The target is a cupin type-2 domain-containing protein from Rhodobacterales.

Target sequence: MEIFYRSLADIKWEKSTKARVASGANPKTEWKHLIDNKICGSEGVSVGYGKIPIGEYLPLHTHTPQEIYFVTKGTGILTMDGDKTQNLGSGDTVYIPGKKRHGITNTGNVDFEYLFIFMINNWSDVKYDFQ

Starting minibinder sequence: SNEPPLEGLAALARKLRAHRERQARREKLPPEEARRPTAVERVVYERIRRKLRPRGLGSRADVEAAIR

The predicted pose of the binder on its target:
Amino acid sequence: MEIFYRSLADIKWEKSTKARVASGANPKTEWKHLIDNKICGSEGVSVGYGKIPIGEYLPLHTHTPQEIYFVTKGTGILTMDGDKTQNLGSGDTVYIPGKKRHGITNTGNVDFEYLFIFMINNWSDVKYDFQ
Amino acid sequence: SNEPPLEGLAALARKLRAHRERQARREKLPPEEARRPTAVERVVYERIRRKLRPRGLGSRADVEAAIR
Repeated sequence: MEIFYRSLADIKWEKSTKARVASGANPKTEWKHLIDNKICGSEGVSVGYGKIPIGEYLPLHTHTPQEIYFVTKGTGILTMDGDKTQNLGSGDTVYIPGKKRHGITNTGNVDFEYLFIFMINNWSDVKYDFQ
Repeated sequence: SNEPPLEGLAALARKLRAHRERQARREKLPPEEARRPTAVERVVYERIRRKLRPRGLGSRADVEAAIR
């Protein structure tokens, strides 16, 4: 396996599938796939880049794999179990243990953008529960 | 300022409230619990209140009127 590299600017924004929206995903959130086994043969890591428009939110949800966020742009609020919140801004990191409920609300003046990292081969294998 | 204008905050508050109300119906929460704002809603409500204060407003009723 060789070193793989790509630019965010060369990847098109995608939206959630109709099925995922029907289960609770916000249809206005967007994402880009950066690193995935289906893209470059990577193992044990999947990296995506998310965008939450002004006035939008990623609803509370769970999934089995642990996840990491790194915030690259904007300000918002991490929402958590027990009605807990944490302010987020550029440069902040979040570790989310498996099956822990979490969400993000964009409370800022610009799109909220962040890396999201799963310790799995393919993001398509993550099952989101938006209860 | 990093904060949206008043009308943007009001729109966000409406979305968050609608989401809470949907979840409360889905979970069949008791009415008193179903009416309780989430922590993120309260953050947005306080930001609305701060935007209203220079206009001589800031009561709970003023915030509700802005959200509608």

All structures and effects on binding described here were computed, and none has been tested experimentally.

## Candidate 1: H19Y

H19, on the binder's first helix, lay against target Y57 and hydrogen-bonded to it. With tyrosine in its place, predicted binding was much weaker. The complex could not be modeled reliably, so it was unclear whether the larger ring or the altered hydrogen bonding was responsible.

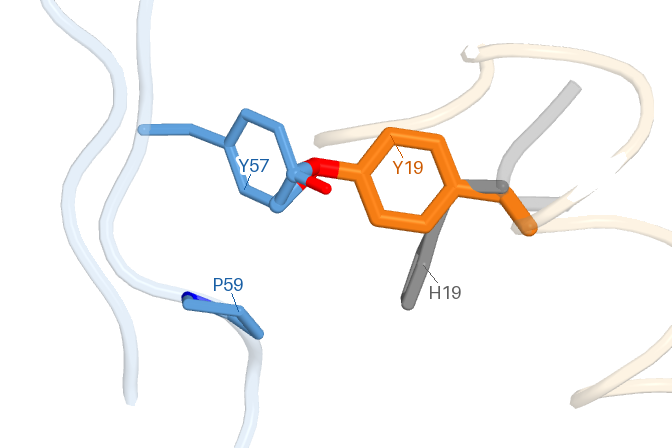
H19Y beside target Y57 and P59, with the old side chain in gray, the new one in orange and target residues in blue. These views use one predicted model apiece and draw its polar contacts as dashes; the text counts only contacts that most of the models share.

## Candidate 2: A39H

On binder helix 3, A39 rested on target loop residue D83 and hydrogen-bonded to it through the backbone. The histidine variant scored below the starting design and had no dependable placement on the target. A bulky ring may be hard to fit where the backbone approaches so closely.

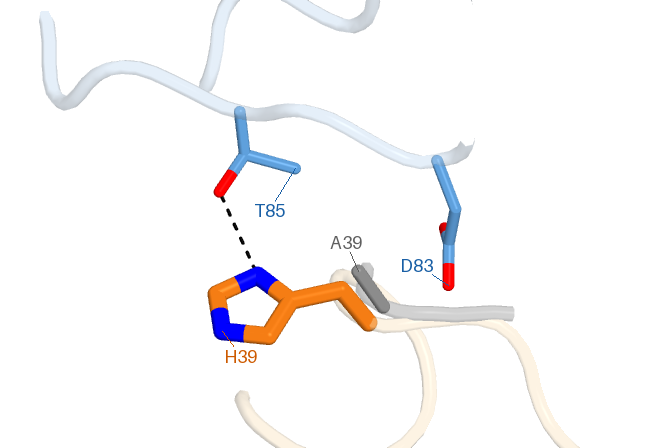
A39H with target D83 and T85.

## Candidate 3: E27D

E27, on binder helix 1, had no consistent contact with the target. Shortening it to aspartate was predicted to be very damaging. No clear binding mode emerged, and the contacts did not explain so large an effect.

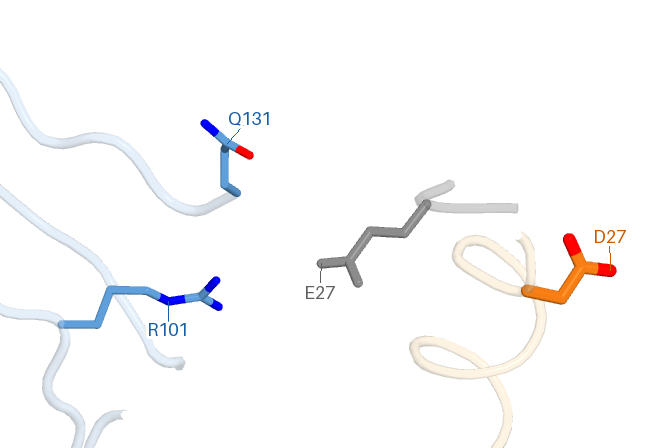
E27D, overlaid on the earlier design's pose, near target R101 and Q131.

## Candidate 4: P5E + A39S

P5, in the binder's N-terminal loop, only grazed target N109, while binder A39 sat on target D83. Predicted affinity fell relative to the start.

E5 packed against target N109, and S39 added hydrogen bonds to the side chain and backbone of target D83. However, binder N2 lost its backbone bond to target N109, and binder P4 came off target T107 and G108. Those losses may have outweighed the gains, though neither mutation was tested alone.

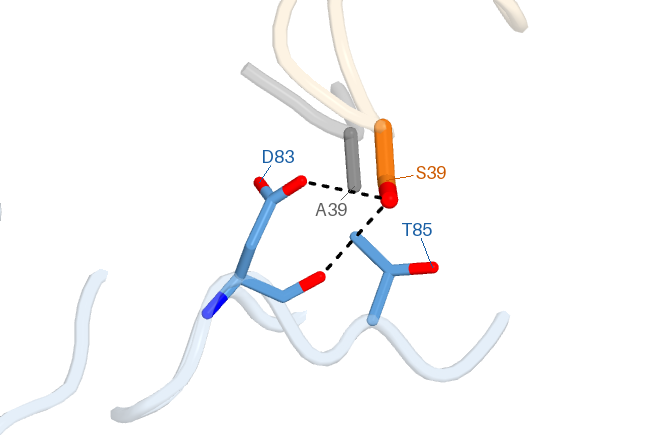
A39S next to target D83 and T85.

## Candidate 5: Q23R

From helix 1, binder Q23 brushed F130 and Q131 at the target's C-terminus. Arginine was expected to reduce affinity sharply, and it left the binder's position uncertain. The longer, charged side chain may have suited this spot poorly, but no reliable contacts were available to confirm that.

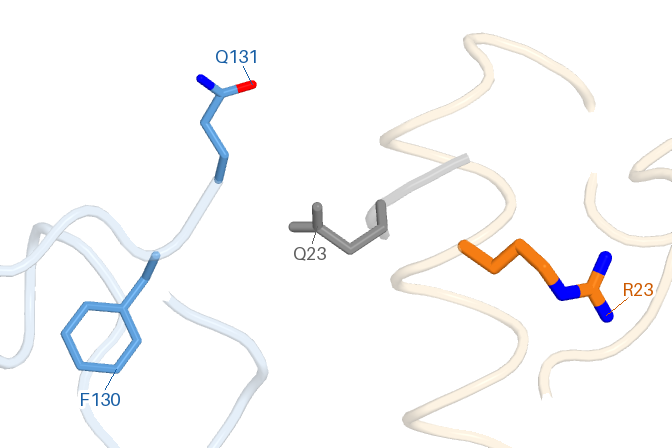
Q23R, superimposed on the earlier design's pose, with target F130 and Q131.

## Candidate 6: R26V + R47H

Binder R26, on helix 1, made glancing contact with target Q131, and binder R47, on helix 3, hydrogen-bonded to both the side chain and backbone of target T107. The pair scored far below the starting design, with no trustworthy model of the complex. Histidine probably could not match arginine's reach, and valine favors helices less, so either could have contributed.

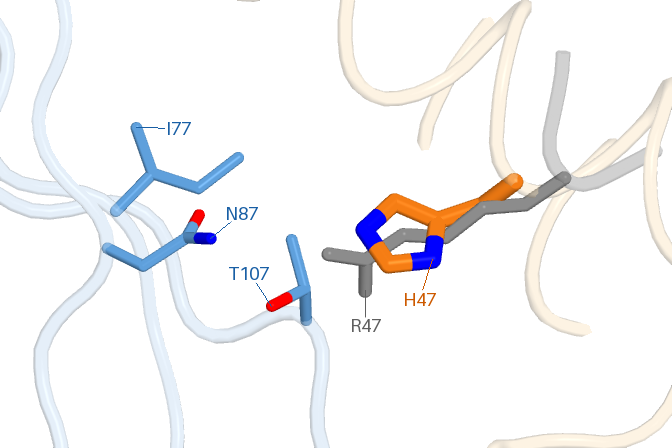
R47H among target I77, N87 and T107.

## Candidate 7: N2T + P4N

In the binder's N-terminal loop, N2 paired backbone to backbone with target N109, and P4 lay on target T107 and G108. Predicted binding was weaker after the two mutations. Neither T2 nor N4 kept a stable contact, suggesting that this loop had provided a useful attachment and had now come loose.

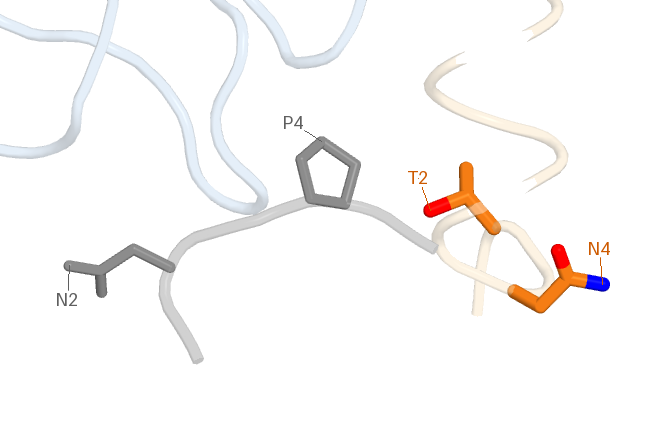
N2T + P4N, with the old binder laid onto the new pose and no target residue near enough to draw.

## Candidate 8: L16N + R47K

L16, on binder helix 1, covered target strand residues Y57 and T105, while binder R47 bonded to target T107. Predicted affinity fell steeply, and the binder found no well-defined position. Asparagine put a polar group at a packing site, and lysine kept arginine's charge without its branched hydrogen-bonding head. Either change might account for the loss.

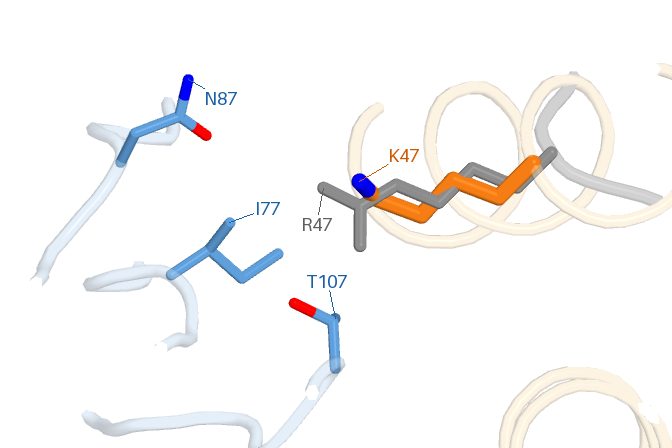
R47K with target I77, N87 and T107.

## Candidate 9: L16Y

Here binder L16, which contacted target Y57 and T105, was changed alone. Tyrosine was predicted to be damaging. The modeled arrangement was too uncertain to read, but a long, rigid aromatic side chain may have been a poor match for the space leucine filled.

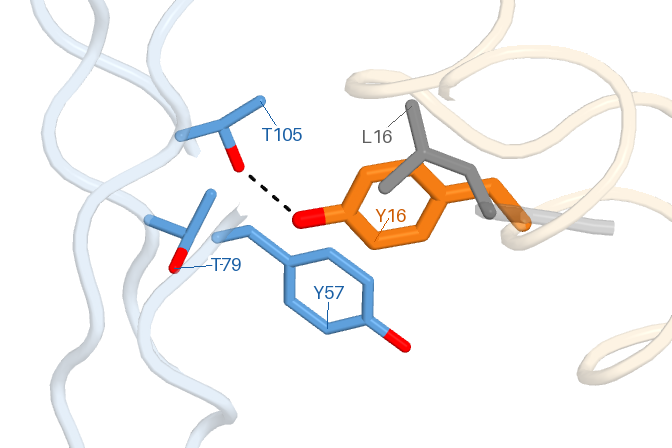
L16Y beside target Y57, T79 and T105.

## Candidate 10: L16I + R26N

Both mutations lay on binder helix 1, where L16 met target Y57 and T105 and R26 just reached target Q131. This candidate scored far below the start and gave no convincing complex. Isoleucine branches closer to the backbone than leucine, and asparagine is a weak helix former, so packing or helix stability could have suffered.

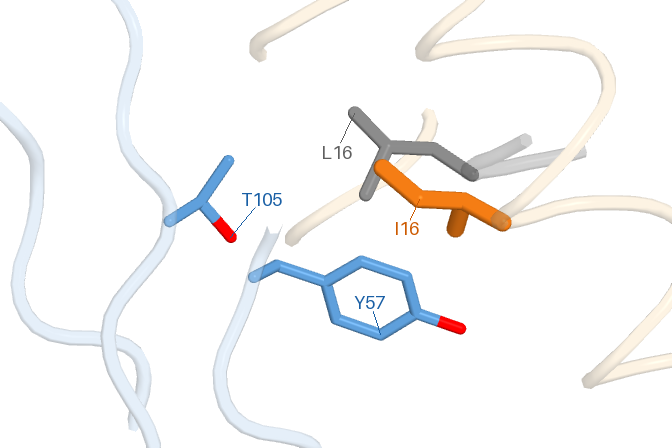
L16I next to target Y57 and T105.

## Candidate 11: L12Y + A39H

Binder L12, on helix 1, nestled among target G55, T105 and T107, and binder A39 touched target D83. Together the mutations were expected to reduce affinity greatly. No reliable contacts could be assigned. Since A39H alone had cost less, tyrosine probably added a penalty, perhaps by crowding leucine's site.

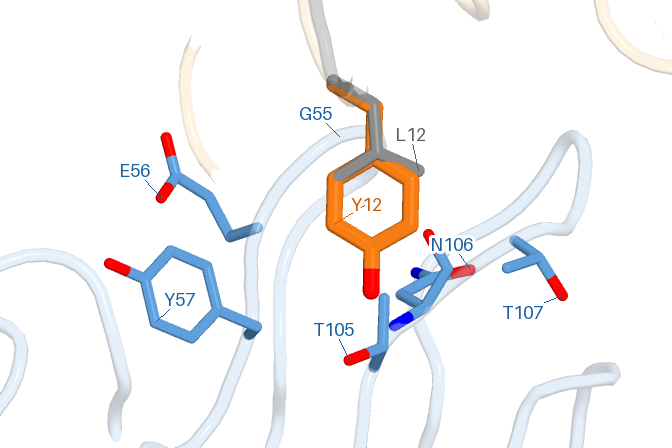
L12Y, laid onto the earlier design's pose, with target G55, E56, Y57, T105, N106 and T107.

## Candidate 12: E3A

E3, in the binder's N-terminal loop, hydrogen-bonded through its backbone to target N109. With alanine, predicted binding was weaker, leaving the starting sequence still the best design so far. A3 only skimmed target N109. Alanine has the same backbone groups, so the lost bond probably reflected a change in how the loop lay.

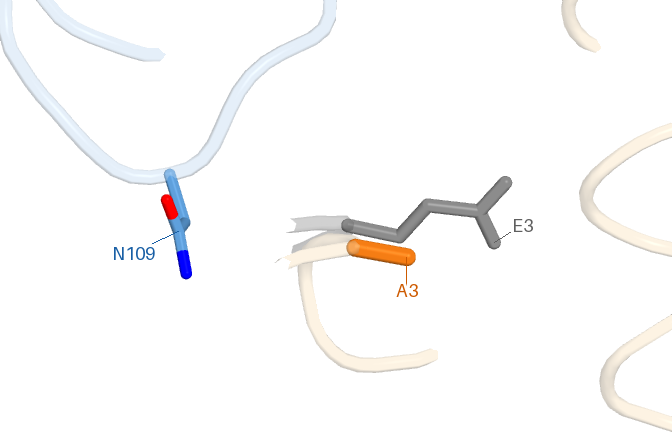
E3A beside target N109.

## Candidate 13: E21R

Binder E21, on helix 1, made no lasting contact with the target. The charge reversal was predicted to be tolerated, scoring about level with the start, and was not carried forward. R21 likewise had no regular partner on the target, which probably explained the indifference.

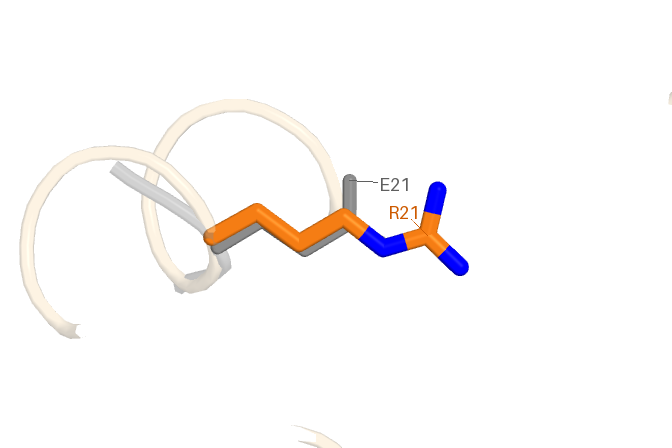
E21R, with no target residue close enough to be shown.

## Candidate 14: P4L

P4, in the binder's N-terminal loop, rested against target loop residues T107 and G108. Predicted affinity rose with leucine, and this became the best design so far.

L4 kept both packing contacts and added a backbone-to-backbone hydrogen bond with target T107. Proline has no amide hydrogen to donate, so replacing it plausibly allowed the two backbones to pair while leucine preserved the nonpolar contact. Binder R47 also changed partners, giving up the backbone of target T107 and bonding to target N87.

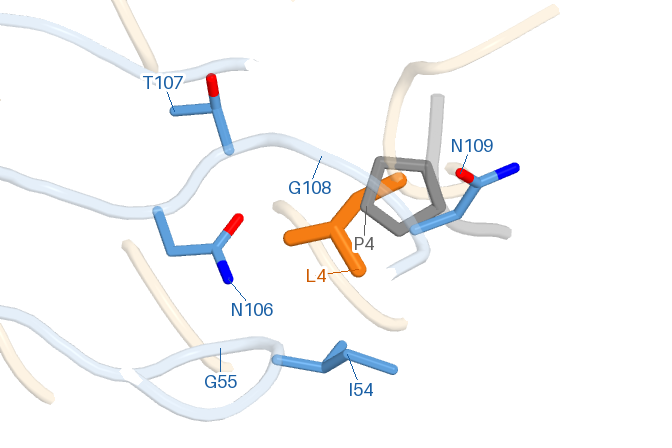
P4L with target I54, G55, N106, T107, G108 and N109.

## Candidate 15: H19Y + E27Y

In the design carrying P4L, binder H19 packed and hydrogen-bonded with target Y57, and binder E27 lightly touched target Q131. The double mutation was predicted to be advantageous, and both tyrosines joined P4L in the best design so far.

Y19 lay against target G24, Y57 and P59 and hydrogen-bonded to the G24 backbone, while Y27 packed against target F130 and Q131. Between them, binder Q23 gained a bond to the backbone of target F130, and binder R26 bonded to the backbone of target A22 and leaned on target S23.

The two rings seemed to seat this stretch of helix 1 across a wider surface. H19Y alone had been predicted to be very damaging in the starting design, so its effect apparently depended on E27Y, P4L or both. E27Y was never tested separately.

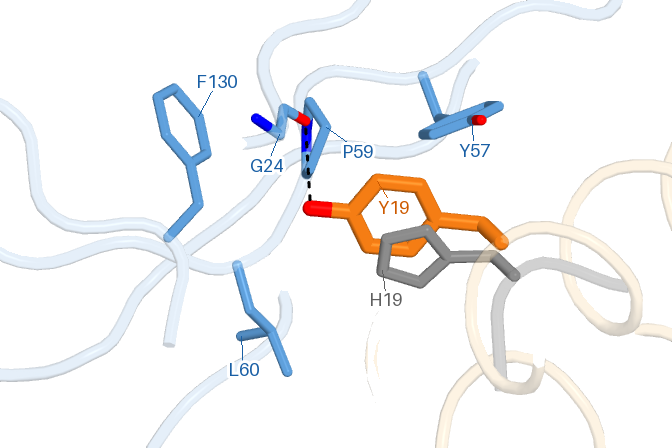
H19Y among target G24, Y57, P59, L60 and F130.

## Candidate 16: K15L

Binder K15, on helix 1, hydrogen-bonded to the backbone of target G55 and lay along target E56 in a salt bridge, although it also sat near the like charge of target K28. Leucine scored far below the best design so far.

L15 made only marginal contact with target G55, E56 and Y57, and binder Y27 slipped off target F130. The likely problem was that a nonpolar side chain offered nothing to the polar groups of the target's G55–E56 loop.

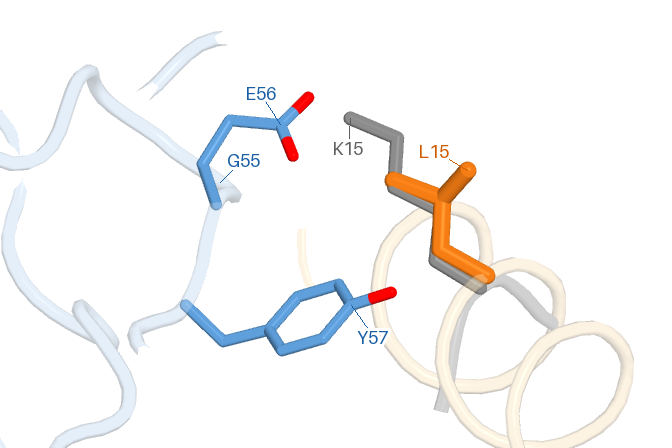
K15L beside target G55, E56 and Y57.

## Candidate 17: R26E

Binder R26 now reached a target helix, bonding to the backbone of A22 and packing against S23. Predicted binding was weaker with glutamate, and the mutation was dropped.

E26 held no persistent contact, and binder Y27 lost its packing with target F130. Glutamate is shorter than arginine and cannot donate a hydrogen bond to a backbone carbonyl, which probably cost it this attachment.

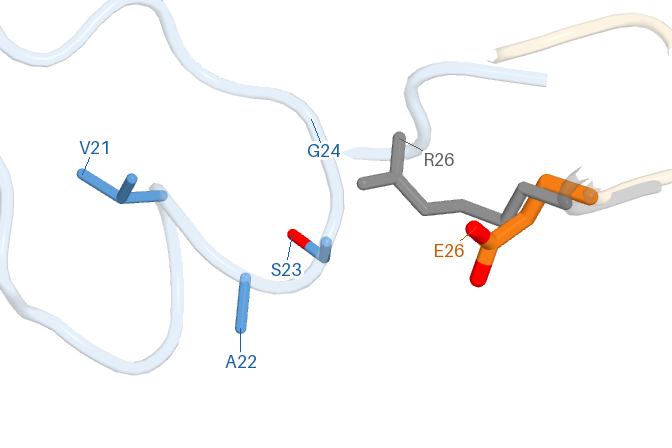
R26E with target V21, A22, S23 and G24.

## Candidate 18: K15N

This mutation also replaced binder K15, with its bond to the backbone of target G55, its salt bridge to target E56 and its proximity to target K28. Asparagine was expected to enhance affinity over the best design so far, and it was kept.

N15 preserved the bond to target G55, hydrogen-bonded to target E56 and packed against target Y57. Binder R22 gained a hydrogen bond to that same tyrosine, and binder L16 regained its packing with target T105. Both leucine and asparagine removed the charge near target K28, but only asparagine maintained polar contacts, suggesting that the site preferred a neutral hydrogen-bond donor. Binder Y27 lost target F130 here too, so that loss alone was unlikely to explain the previous two results.

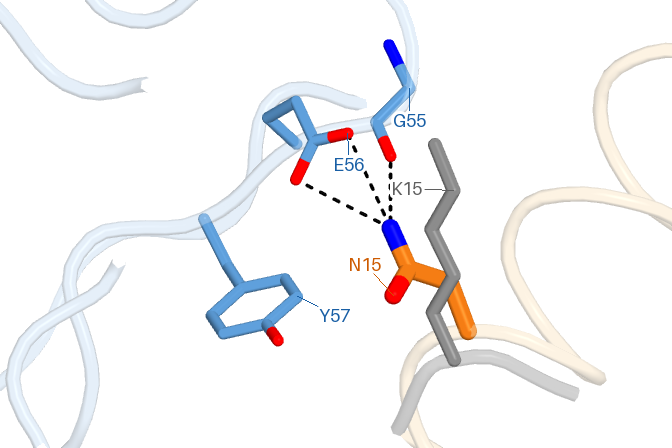
K15N beside target G55, E56 and Y57.

## The final design

The best design overall was candidate 18, carrying P4L + K15N + H19Y + E27Y. Its predicted binding was much stronger than that of the start, and its interface was modeled with confidence.

Final sequence: SNELPLEGLAALARNLRAYRERQARRYKLPPEEARRPTAVERVVYERIRRKLRPRGLGSRADVEAAIR

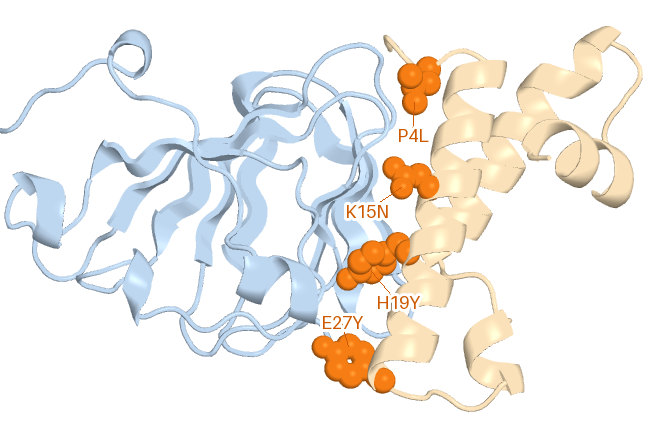
The whole final complex, with the target in pale blue, the binder in pale orange and the side chains that differ from the start as orange spheres.

## What this target wants from a binder

The predictions favored nonpolar side chains of modest size over the target's strands and adjoining loops. Binder L12 and L16 covered target G55, Y57, T105 and T107, while binder V40 and V43, which were never varied, covered target I77, T79, T85 and T105. Helix 3 also placed a small residue, A39, and a salt-bridging R42 against target D83, and extended a long hydrogen-bond donor, R47, to target N87 and T107.

Around that center, the models favored hydrogen bonds to the target's backbone. Binder N2 and L4 paired with target N109 and T107, a neutral amide at binder position 15 engaged target G55, and binder Q23 and R26 reached target F130 and A22. Tyrosines at binder positions 19 and 27, introduced together, extended the interface over target S23, G24, P59 and Q131.

The predictions disfavored bulky rings at binder positions 16 and 39, and probably at 12, along with leucine at 15, arginine at 23, glutamate at 26 and aspartate at 27. Both candidates that replaced R47 also scored poorly, though each carried a second mutation. Changes that loosened the binder's N-terminal loop consistently lowered predicted affinity, even when new hydrogen bonds formed elsewhere.